Interviewer: The target is a DUF1311 domain-containing protein from Legionella, possibly just one domain of it: MINMKLKATLIACLSVLTLSSYANSSENKEVILQQCHDLASTVASLVSSQAKKTCAEKLVIASLHIDTAADWIVEDVHSAAKQELDNAIYSLQYAELNSCNRYIQISHSKLEAQRIKSLL

The starting design is an antibody Fv, numbered sequentially along each chain: VH: EVQLVESGGGLVQPGGSLRLSCAASGFTLSGLFMHWVRQAPGKGLEWVASIYVPSGPTSYADSVKGRFTISADTSKNTAYLQMNSLRAEDTAVYYCARAEFDPGTGPKYIGYWGQGTLVTVSS VL: DIQMTQSPSSLSASVGDRVTITCRASQSISNRLAWYQQKPGKAPKLLIYSASTLQSGVPSRFSGSRSGTDFTLTISSLQPEDFATYYCQQTYLLRRTFGQGTKVEIK

Folding the sequences together gives this model.
């Protein structure tokens, strides 16, 4: 009697957990896509404040890689999305370390790209 | 001067194949999004396929998936649409198009269109 | 896939009229929407991108706005050269879907 009630409770808990994981995964994908698009727009908005051409170019490249990662996420190709985010992180790190204007916002954008990558 | 010139359209029987070309001049394709958009006679615009040049990602409309392949050859600065298993409903003017990126205001959507090339699928 | 529902399918208007065309996305697309004008026998022309940003060389009588998933193209005072078909397009996903178009005809 006790073993049957315990097994039924465990099965019900596992079913609830799997449904919650599935629902959260679908909602997470839409949230992650929005976060990618918002981050790409934020990085793009920093370009106009750059005095150094190389800083502007790196921020444009980073923004494009973040948008491209979103396209890979839509296709469920997470390895390609992670690679695009790594390319963006590389470009943001260059800008962070090379006296680009708005470096605090650049650093926060790099950390956000790393955080988004960790959700994949 | 930015130009996109489509070619390769024509009359083809159902079940046949065509390859459309989009020759670009005045810019390089690498690192850009390119699109094919079609318009059946008297109808609206229908997106067909997109590529981030040259290696992807790619995406296709459900109506053409498995039959059409978008690609690009950066050495020829040309995008392609390989169309297989053609059907009467594929009859349309096919445009190639380029997306632009504008730092500070975000990506521009299709800023440049070719003149189009007509594909007619008929017995 | 993101469906774009455009309305009306056609309208008749006089020179000088204010014209409003709407487009609804089936899901959130942020501001990633473009408007195009197409005249008979010609390729489409970009008017507005990012929902509300006017393309260079487009007259200021054209404007775009967003409220949630509803997008609006407005022509404040219709001119003879504005009789055309207008399309919205979502650019949130690589699957670049269009609205079905709105034909603006002279009354």
């Amino acid at each position: 009697m006790i073993n049957m009630k315990l097994k039924a409770t465990l099965i019900a808990c596992l079913s609830v957990l799997t449904l919650s994981s599935y629902a959260n995964s679908s909602e997470n994908k839409e949230v992650i896509l929005q976060q990618c698009h918002d981050l790409a727009s934020t990085v793009a908005s920093l370009v106009s404040s750059q005095a150094k051409k190389t800083c502007a170019e790196k921020l444009v490249i980073a923004s494009l890689h973040i948008d491209t990662a979103a396209d890979w996420i839509v296709e469920d190709v997470h390895s390609a999305a992670k690679q695009e985010l790594d390319n963006a992180i590389y470009s943001l790190q260059y800008a962070e370390l090379n006296s680009c204007n708005r470096y605090i916002q650049i650093s926060h954008s790099k950390l956000e790209a790393q955080r988004i990558k960790s959700l994949l | 001067e930015v130009q996109l010139v489509e070619s390769g359209g024509g009359l083809v029987q159902p079940g046949g194949s065509l390859r459309l070309s989009c020759a670009a001049s005045g810019f390089t394709l690498s690192g850009l999004f390119m699109h094919w958009v079609r318009q059946a006679p008297g109808k609206g615009l229908e997106w067909v396929a997109s590529i981030y040049v040259p290696s992807g990602p790619t995406s296709y409309a459900d109506s053409v998936k498995g039959r059409f392949t978008i690609s690009a050859d950066t050495s020829k600065n040309t995008a392609y649409l390989q169309m297989n298993s053609l059907r009467a409903e594929d009859t349309a003017v096919y445009y190639c198009a380029r997306a632009e990126f504008d730092p500070g205001t975000g990506p521009k959507y299709i800023g440049y269109w070719g003149q189009g090339t007509l594909v007619t699928v008929s017995s | 896939d993101i469906q774009m529902t455009q309305s009306p399918s056609s309208l008749s208007a006089s020179v000088g009229d204010r014209v409003t065309i709407t487009c609804r996305a089936s899901q959130s697309i942020s501001n990633r929407l473009a408007w195009y004008q197409q005249k008979p026998g010609k390729a489409p022309k970009l008017l507005i991108y990012s929902a509300s940003t006017l393309q260079s060389g487009v007259p200021s009588r054209f404007s775009g706005s967003r409220s949630g998933t509803d997008f609006t193209l407005t022509i404040s005072s219709l001119q003879p050269e504005d009789f055309a078909t207008y399309y919205c397009q979502q650019t949130y996903l690589l699957r670049r879907t269009f609205g079905q178009g709105t034909k603006v005809e002279i009354k």

How does it sit?

Designer: It lies across target helices. VH Y52 rests on the target's T68, VH P57 on T68, D71 and W72, VH F101 on V60, and VH P103 on V47. VL R32 and Y92 pack against and hydrogen-bond to the target's H37; R32 also forms a salt bridge with D67, and Y92 a hydrogen bond with Q34. All structures and outcomes here are computed predictions, with no binding measurements behind them.

Interviewer: The first step is VH P57L+G104V. P57 lies against the target's W72 and its neighbours, while G104 grazes A44. What happens?

Designer: The predicted effect is strongly negative, and the model cannot place the antibody reliably. Losing proline's rigidity or glycine's flexibility could disturb a loop.

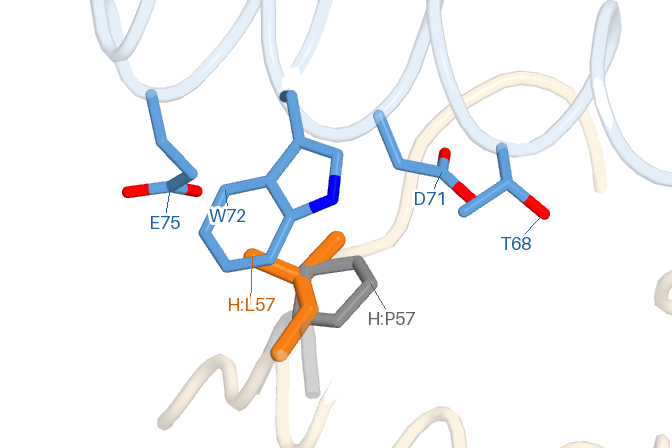
VH P57L, overlaid on the parent's pose near T68, D71, W72 and E75, with the old side chain gray, the new one orange and target residues blue. Here and below, any dashes link polar atoms that lie close in one sampled model; only those that persist from model to model count as bonds in the text.

Interviewer: What about VH Y52Q+F101Y, at the rings touching the target's T68 and V60?

Designer: It ranks far lower, with no dependable pose. Glutamine removes a ring and tyrosine brings a hydroxyl to a greasy contact; either might be responsible.

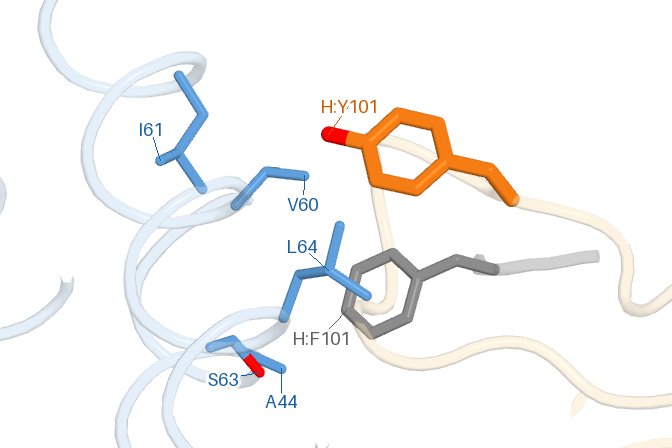
VH F101Y with target A44, V60, I61, S63 and L64.

Interviewer: Next is VH P57D + VL R32Q, changing the proline on the target's W72 and the arginine on H37 and D67.

Designer: This is predicted to be very damaging, and the binding mode becomes uncertain. Glutamine cannot keep the salt bridge, and aspartate may be unwelcome near the target's acidic D71.

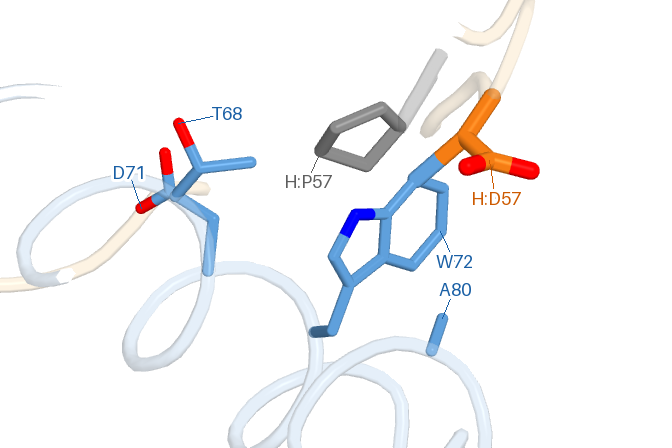
VH P57D with target T68, D71, W72 and A80.

Interviewer: And VH Y52H+P103N, where the old residues meet the target's T68 and V47?

Designer: It ranks lower, without a trustworthy pose. Asparagine may be a poor partner for valine, but the two edits cannot be separated here.

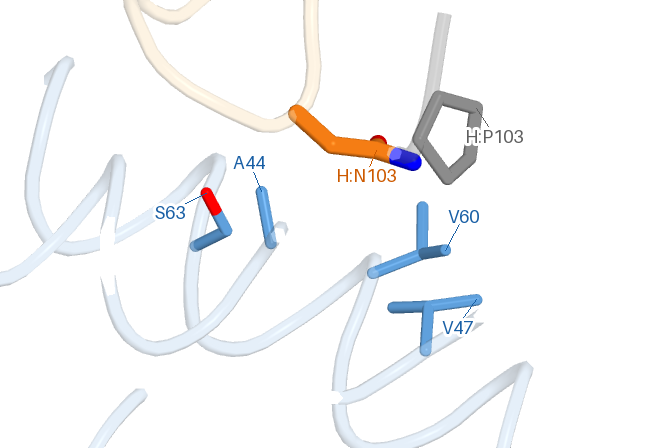
VH P103N, overlaid on the parent's pose near target A44, V47, V60 and S63.

Interviewer: In VH S30D+T58G, S30 has no lasting contact and T58 only brushes the target's E75.

Designer: The predicted effect is negative, and the placement is unclear. Such marginal contacts don't explain it.

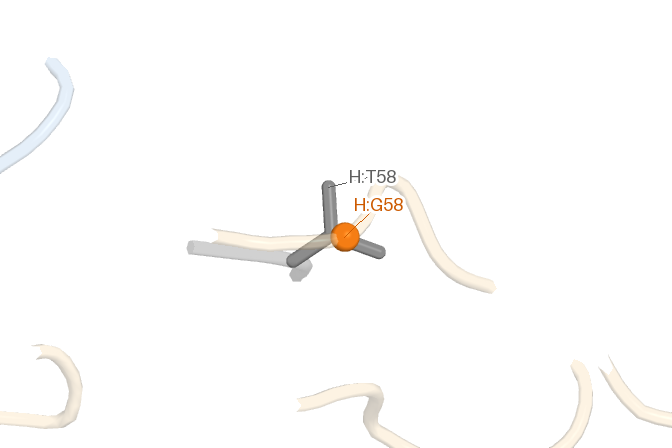
VH T58G, overlaid on the parent's pose, with no target residue near enough to show.

Interviewer: How about VH G31F + VL L94E? The old residues just reach the target's L64 and D71, respectively.

Designer: The pair is predicted to destabilize the complex greatly, leaving no reliable pose. The ring may be too bulky, or the glutamate may repel D71.

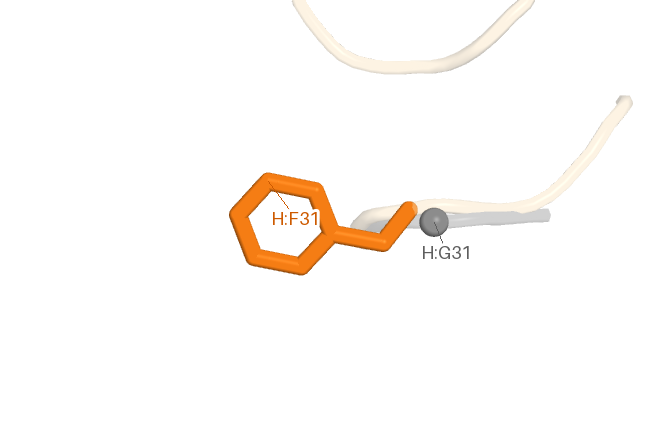
VH G31F, overlaid on the parent's pose, with no target residue within drawing range.

Interviewer: Now VH P57L+P107S. P57 touches the target's T68, D71 and W72, and P107 skims D67.

Designer: This is predicted to be highly advantageous and becomes the parent. VH L57 packs on the target's W72, joined by VH F33 and Y52, while VH L32 reaches L64. VH S107 still only skims D67, and VH P103 leaves V47. Removing the prolines may let the loops settle around the tryptophan. P57L also appeared in the first step, so its accompanying edit evidently matters.

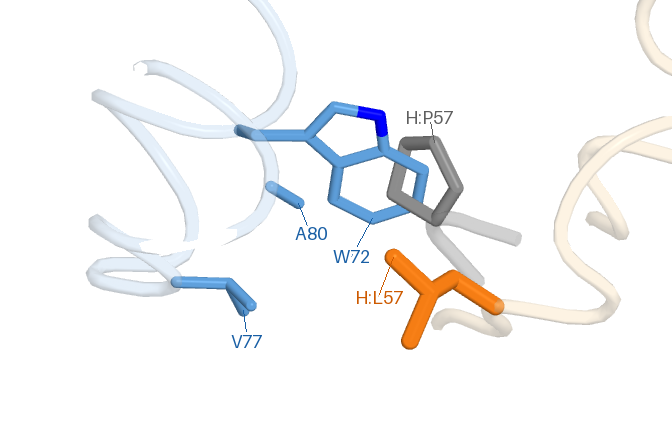
VH P57L near target W72, V77 and A80, with the old binder overlaid on the new pose.

Interviewer: Then comes VH F101N + VL Y92Q. F101 now covers the target's V60, S63 and L64; Y92 covers L33 and H37 and hydrogen-bonds to H37 through its backbone.

Designer: It ranks far below the parent, and no pose is convincing. Smaller polar amides probably cannot replace that aromatic packing.

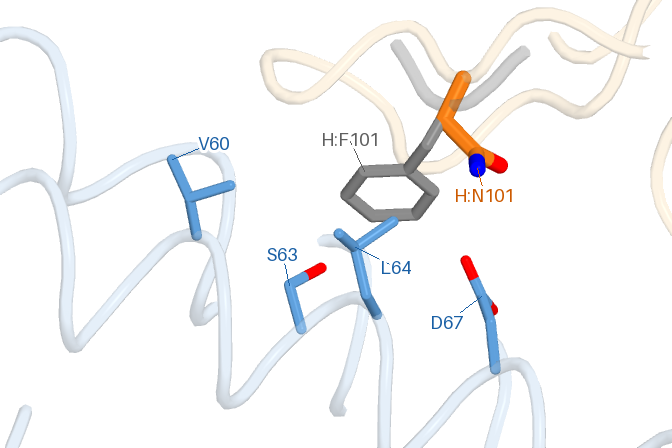
VH F101N with target V60, S63, L64 and D67.

Interviewer: What of VH Y52H+S59T? Y52 contacts the target's T68, W72 and E84, and S59 hydrogen-bonds to E75.

Designer: The predicted effect is positive, so both edits carry forward. VH H52 keeps T68 and W72 but loses E84, and VH T59 preserves the bond to E75. A smaller ring may fit better, or threonine may steady the loop. Y52H ranked lower earlier, with a different partner and parent, so it cannot take the credit alone.

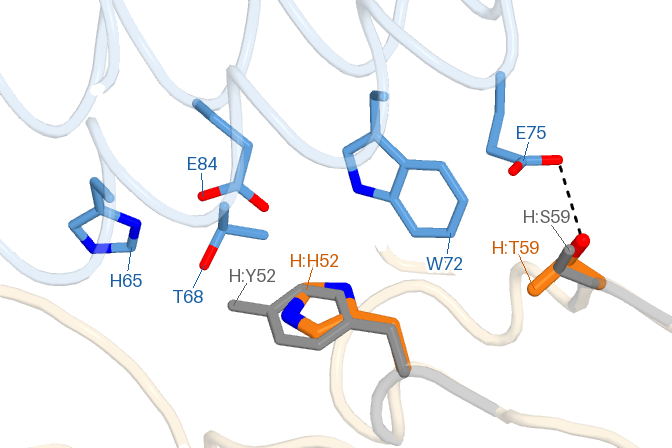
VH Y52H+S59T with target H65, T68, W72, E75 and E84.

Interviewer: In VL S30D+L93I, S30 makes no consistent contact and L93 rests on the target's V74.

Designer: The pair is predicted to stabilize the complex and is the new parent. VL I93 stays on V74, and VL D30 gains a hydrogen bond to the target's Q34, though it sits near the like-charged D38. The new bond or isoleucine's shape may outweigh that repulsion.

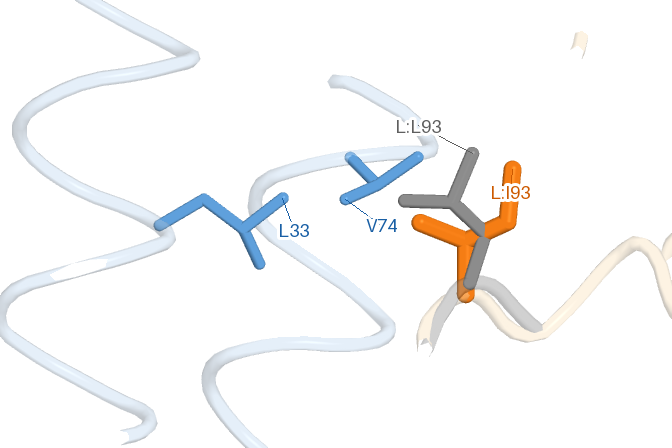
VL L93I with target L33 and V74.

Interviewer: Next, VH F33L+G104D. F33 spans the target's T68, D71 and W72, while G104 lightly touches A44.

Designer: This ranks much lower. VH L33 has no stable contact, and VH D104 merely brushes the target's A44, S45 and S48. VH S55 and L57 pick up packing, but VH L32 leaves L64, H52 leaves W72, and K108 loses its hydrogen bond to T68. The phenyl ring may support that whole patch.

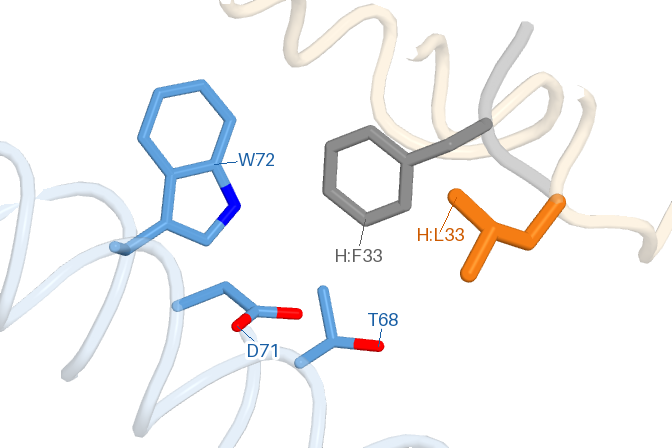
VH F33L with target T68, D71 and W72.

Interviewer: And VH L32Y+L57I, at the leucines on the target's L64 and W72?

Designer: It is predicted to be tolerated, ranking about level, and the parent stays. VH I57 keeps W72, suggesting that either aliphatic shape serves. VH Y32 loses L64 and some neighbouring contacts go, while VH F101 gains the target's D67, perhaps compensating.

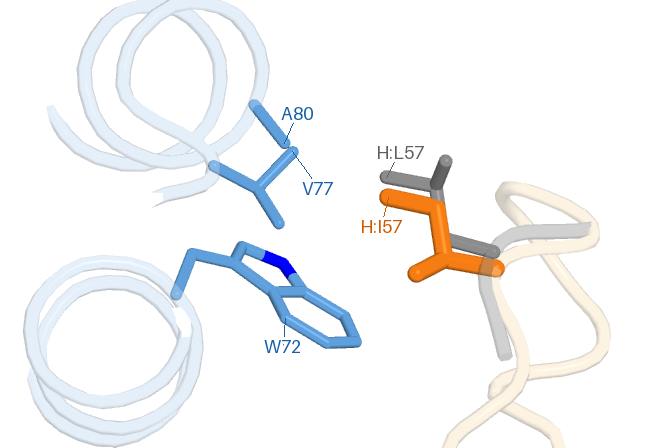
VH L57I with target W72, V77 and A80.

Interviewer: What about VH F33Y+G106P? F33 sits on the target's T68, D71 and W72; G106 grazes A40, A44, S63 and D67.

Designer: The predicted effect is negative. VH Y33 hydrogen-bonds to D71 and W72 but stops packing on W72, and VH P106 packs on A40, S41 and A44. Meanwhile VH F101 trades V60 for D67, and VH T105 and K108 lose hydrogen bonds to S41 and T68. The new contacts seem to displace more useful ones.

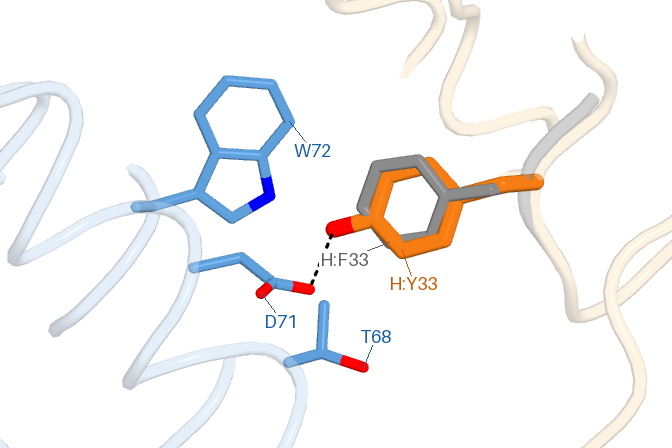
VH F33Y with target T68, D71 and W72.

Interviewer: Take VH F33I + VL D30N, changing that same ring and the aspartate bonded to the target's Q34.

Designer: It is predicted to be severely damaging. VL N30 hydrogen-bonds to both Q34 and D38, but VH I33 hardly reaches D71. VH F101 slips off V60, and the hydrogen bonds from VH T59 to E75 and VL Y92 to Q34 vanish. Losing the ring plausibly outweighs relieving the charge repulsion.

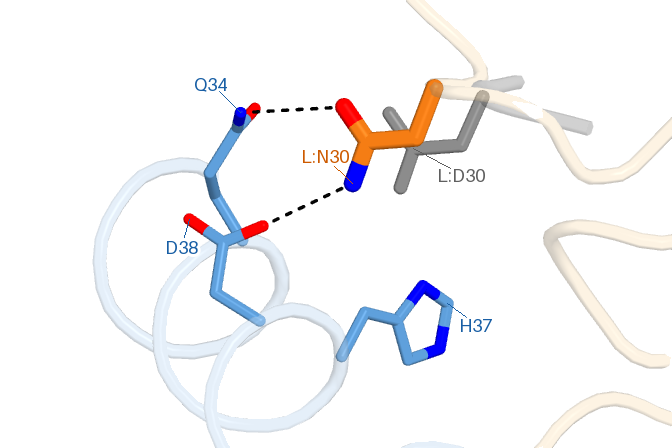
VL D30N with target Q34, H37 and D38.

Interviewer: In VH T58R + VL L94F, T58 is at the edge of the target's W72, and L94 packs on D71 and W72.

Designer: That ranks far lower. VH R58 remains peripheral, VL F94 extends to the target's E75, and VL R96 gains a salt bridge with D71. However, VH L32 loses packing on L64, VH F33 on D71, and VL R95 on E75. The bulkier ring may crowd its neighbours.

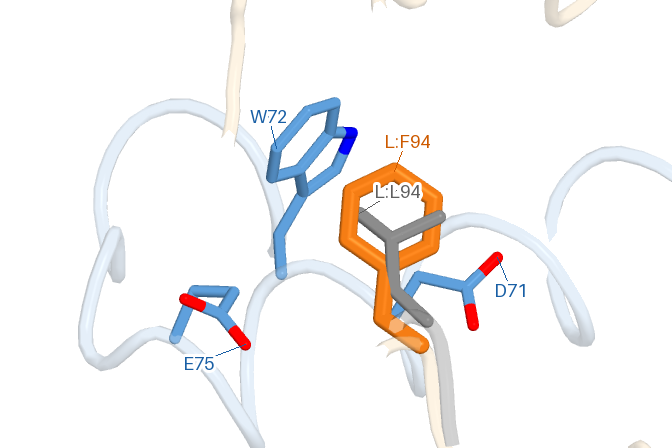
VL L94F with target D71, W72 and E75.

Interviewer: Now VH K108R + VL Y92L. K108 forms salt bridges with the target's D67 and D71 and a hydrogen bond with T68. Y92 engages L33, Q34 and H37.

Designer: The predicted effect is sharply negative, with no credible pose. Arginine keeps the charge but may not fit, and leucine lacks tyrosine's ring and hydroxyl.

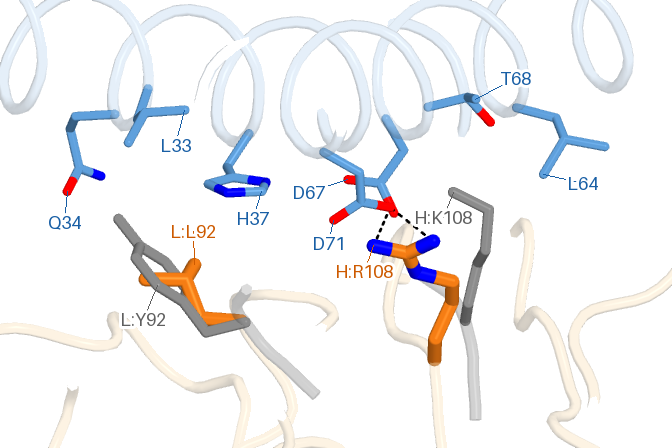
VH K108R + VL Y92L with target L33, Q34, H37, L64, D67, T68 and D71.

Interviewer: And VH K108N + VL D30G, at that lysine and the aspartate on the target's Q34?

Designer: This is predicted to destabilize the complex substantially. VH N108 keeps only a hydrogen bond to D67, and VL G30 loses contact. VL R32 gains hydrogen bonds to H37, but VH L32 and F101 leave L64 and V60. The missing salt bridges are a likely cause, though the edits are not isolated.

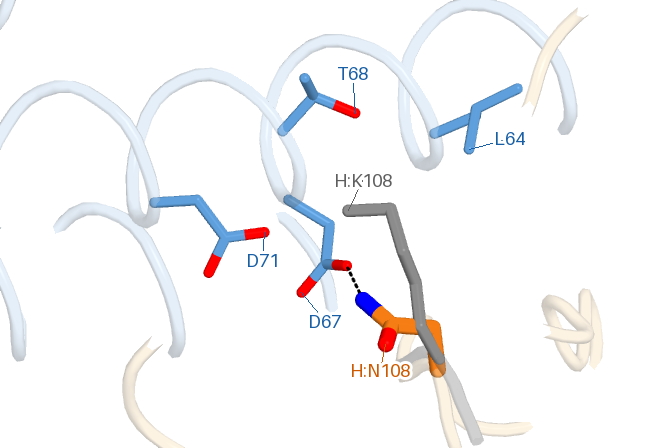
VH K108N with target L64, D67, T68 and D71.

Interviewer: Which design comes out best?

Designer: The one carrying VH Y52H+P57L+S59T+P107S and VL S30D+L93I. It ranks far above the start, with a confidently predicted interface: VH: EVQLVESGGGLVQPGGSLRLSCAASGFTLSGLFMHWVRQAPGKGLEWVASIHVPSGLTTYADSVKGRFTISADTSKNTAYLQMNSLRAEDTAVYYCARAEFDPGTGSKYIGYWGQGTLVTVSS VL: DIQMTQSPSSLSASVGDRVTITCRASQSIDNRLAWYQQKPGKAPKLLIYSASTLQSGVPSRFSGSRSGTDFTLTISSLQPEDFATYYCQQTYILRRTFGQGTKVEIK

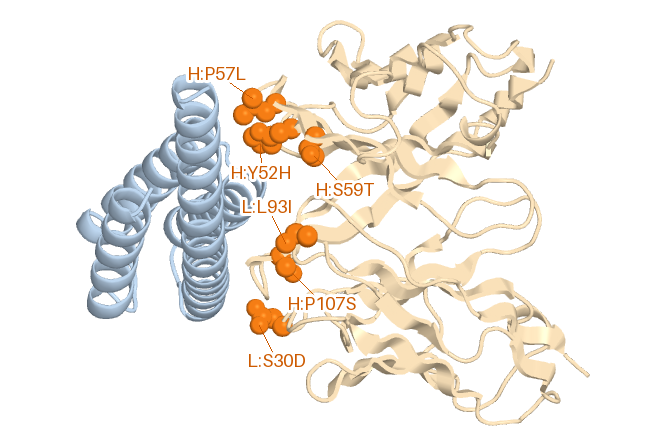
The whole final complex, with the target pale blue, the binder pale orange and side chains that differ from the start as orange spheres.

Interviewer: So what does this target want from a binder?

Designer: The predictions favor nonpolar and ring packing around the target's W72, from phenylalanine at VH 33, histidine at VH 52, leucine or isoleucine at VH 57, and leucine at VL 94. They favor VH F101 over the V60 and L64 patch, VL Y92 on L33, Q34 and H37, and VL I93 on V74.

Positive side chains meet the target's acids: VH K108 at D67 and D71, VL R32 at D67, and VL R95 at E75. VH T59 and VL D30 supply hydrogen bonds to E75 and Q34.

The predictions argue against replacing VH F33, F101 or K108 or VL Y92, adding acids near the target's D71, or enlarging the glycines at VH 104 and 106. Because the edits came in pairs, these single-position lessons remain inferences. Throughout, extra contacts tend not to pay when established packing is lost.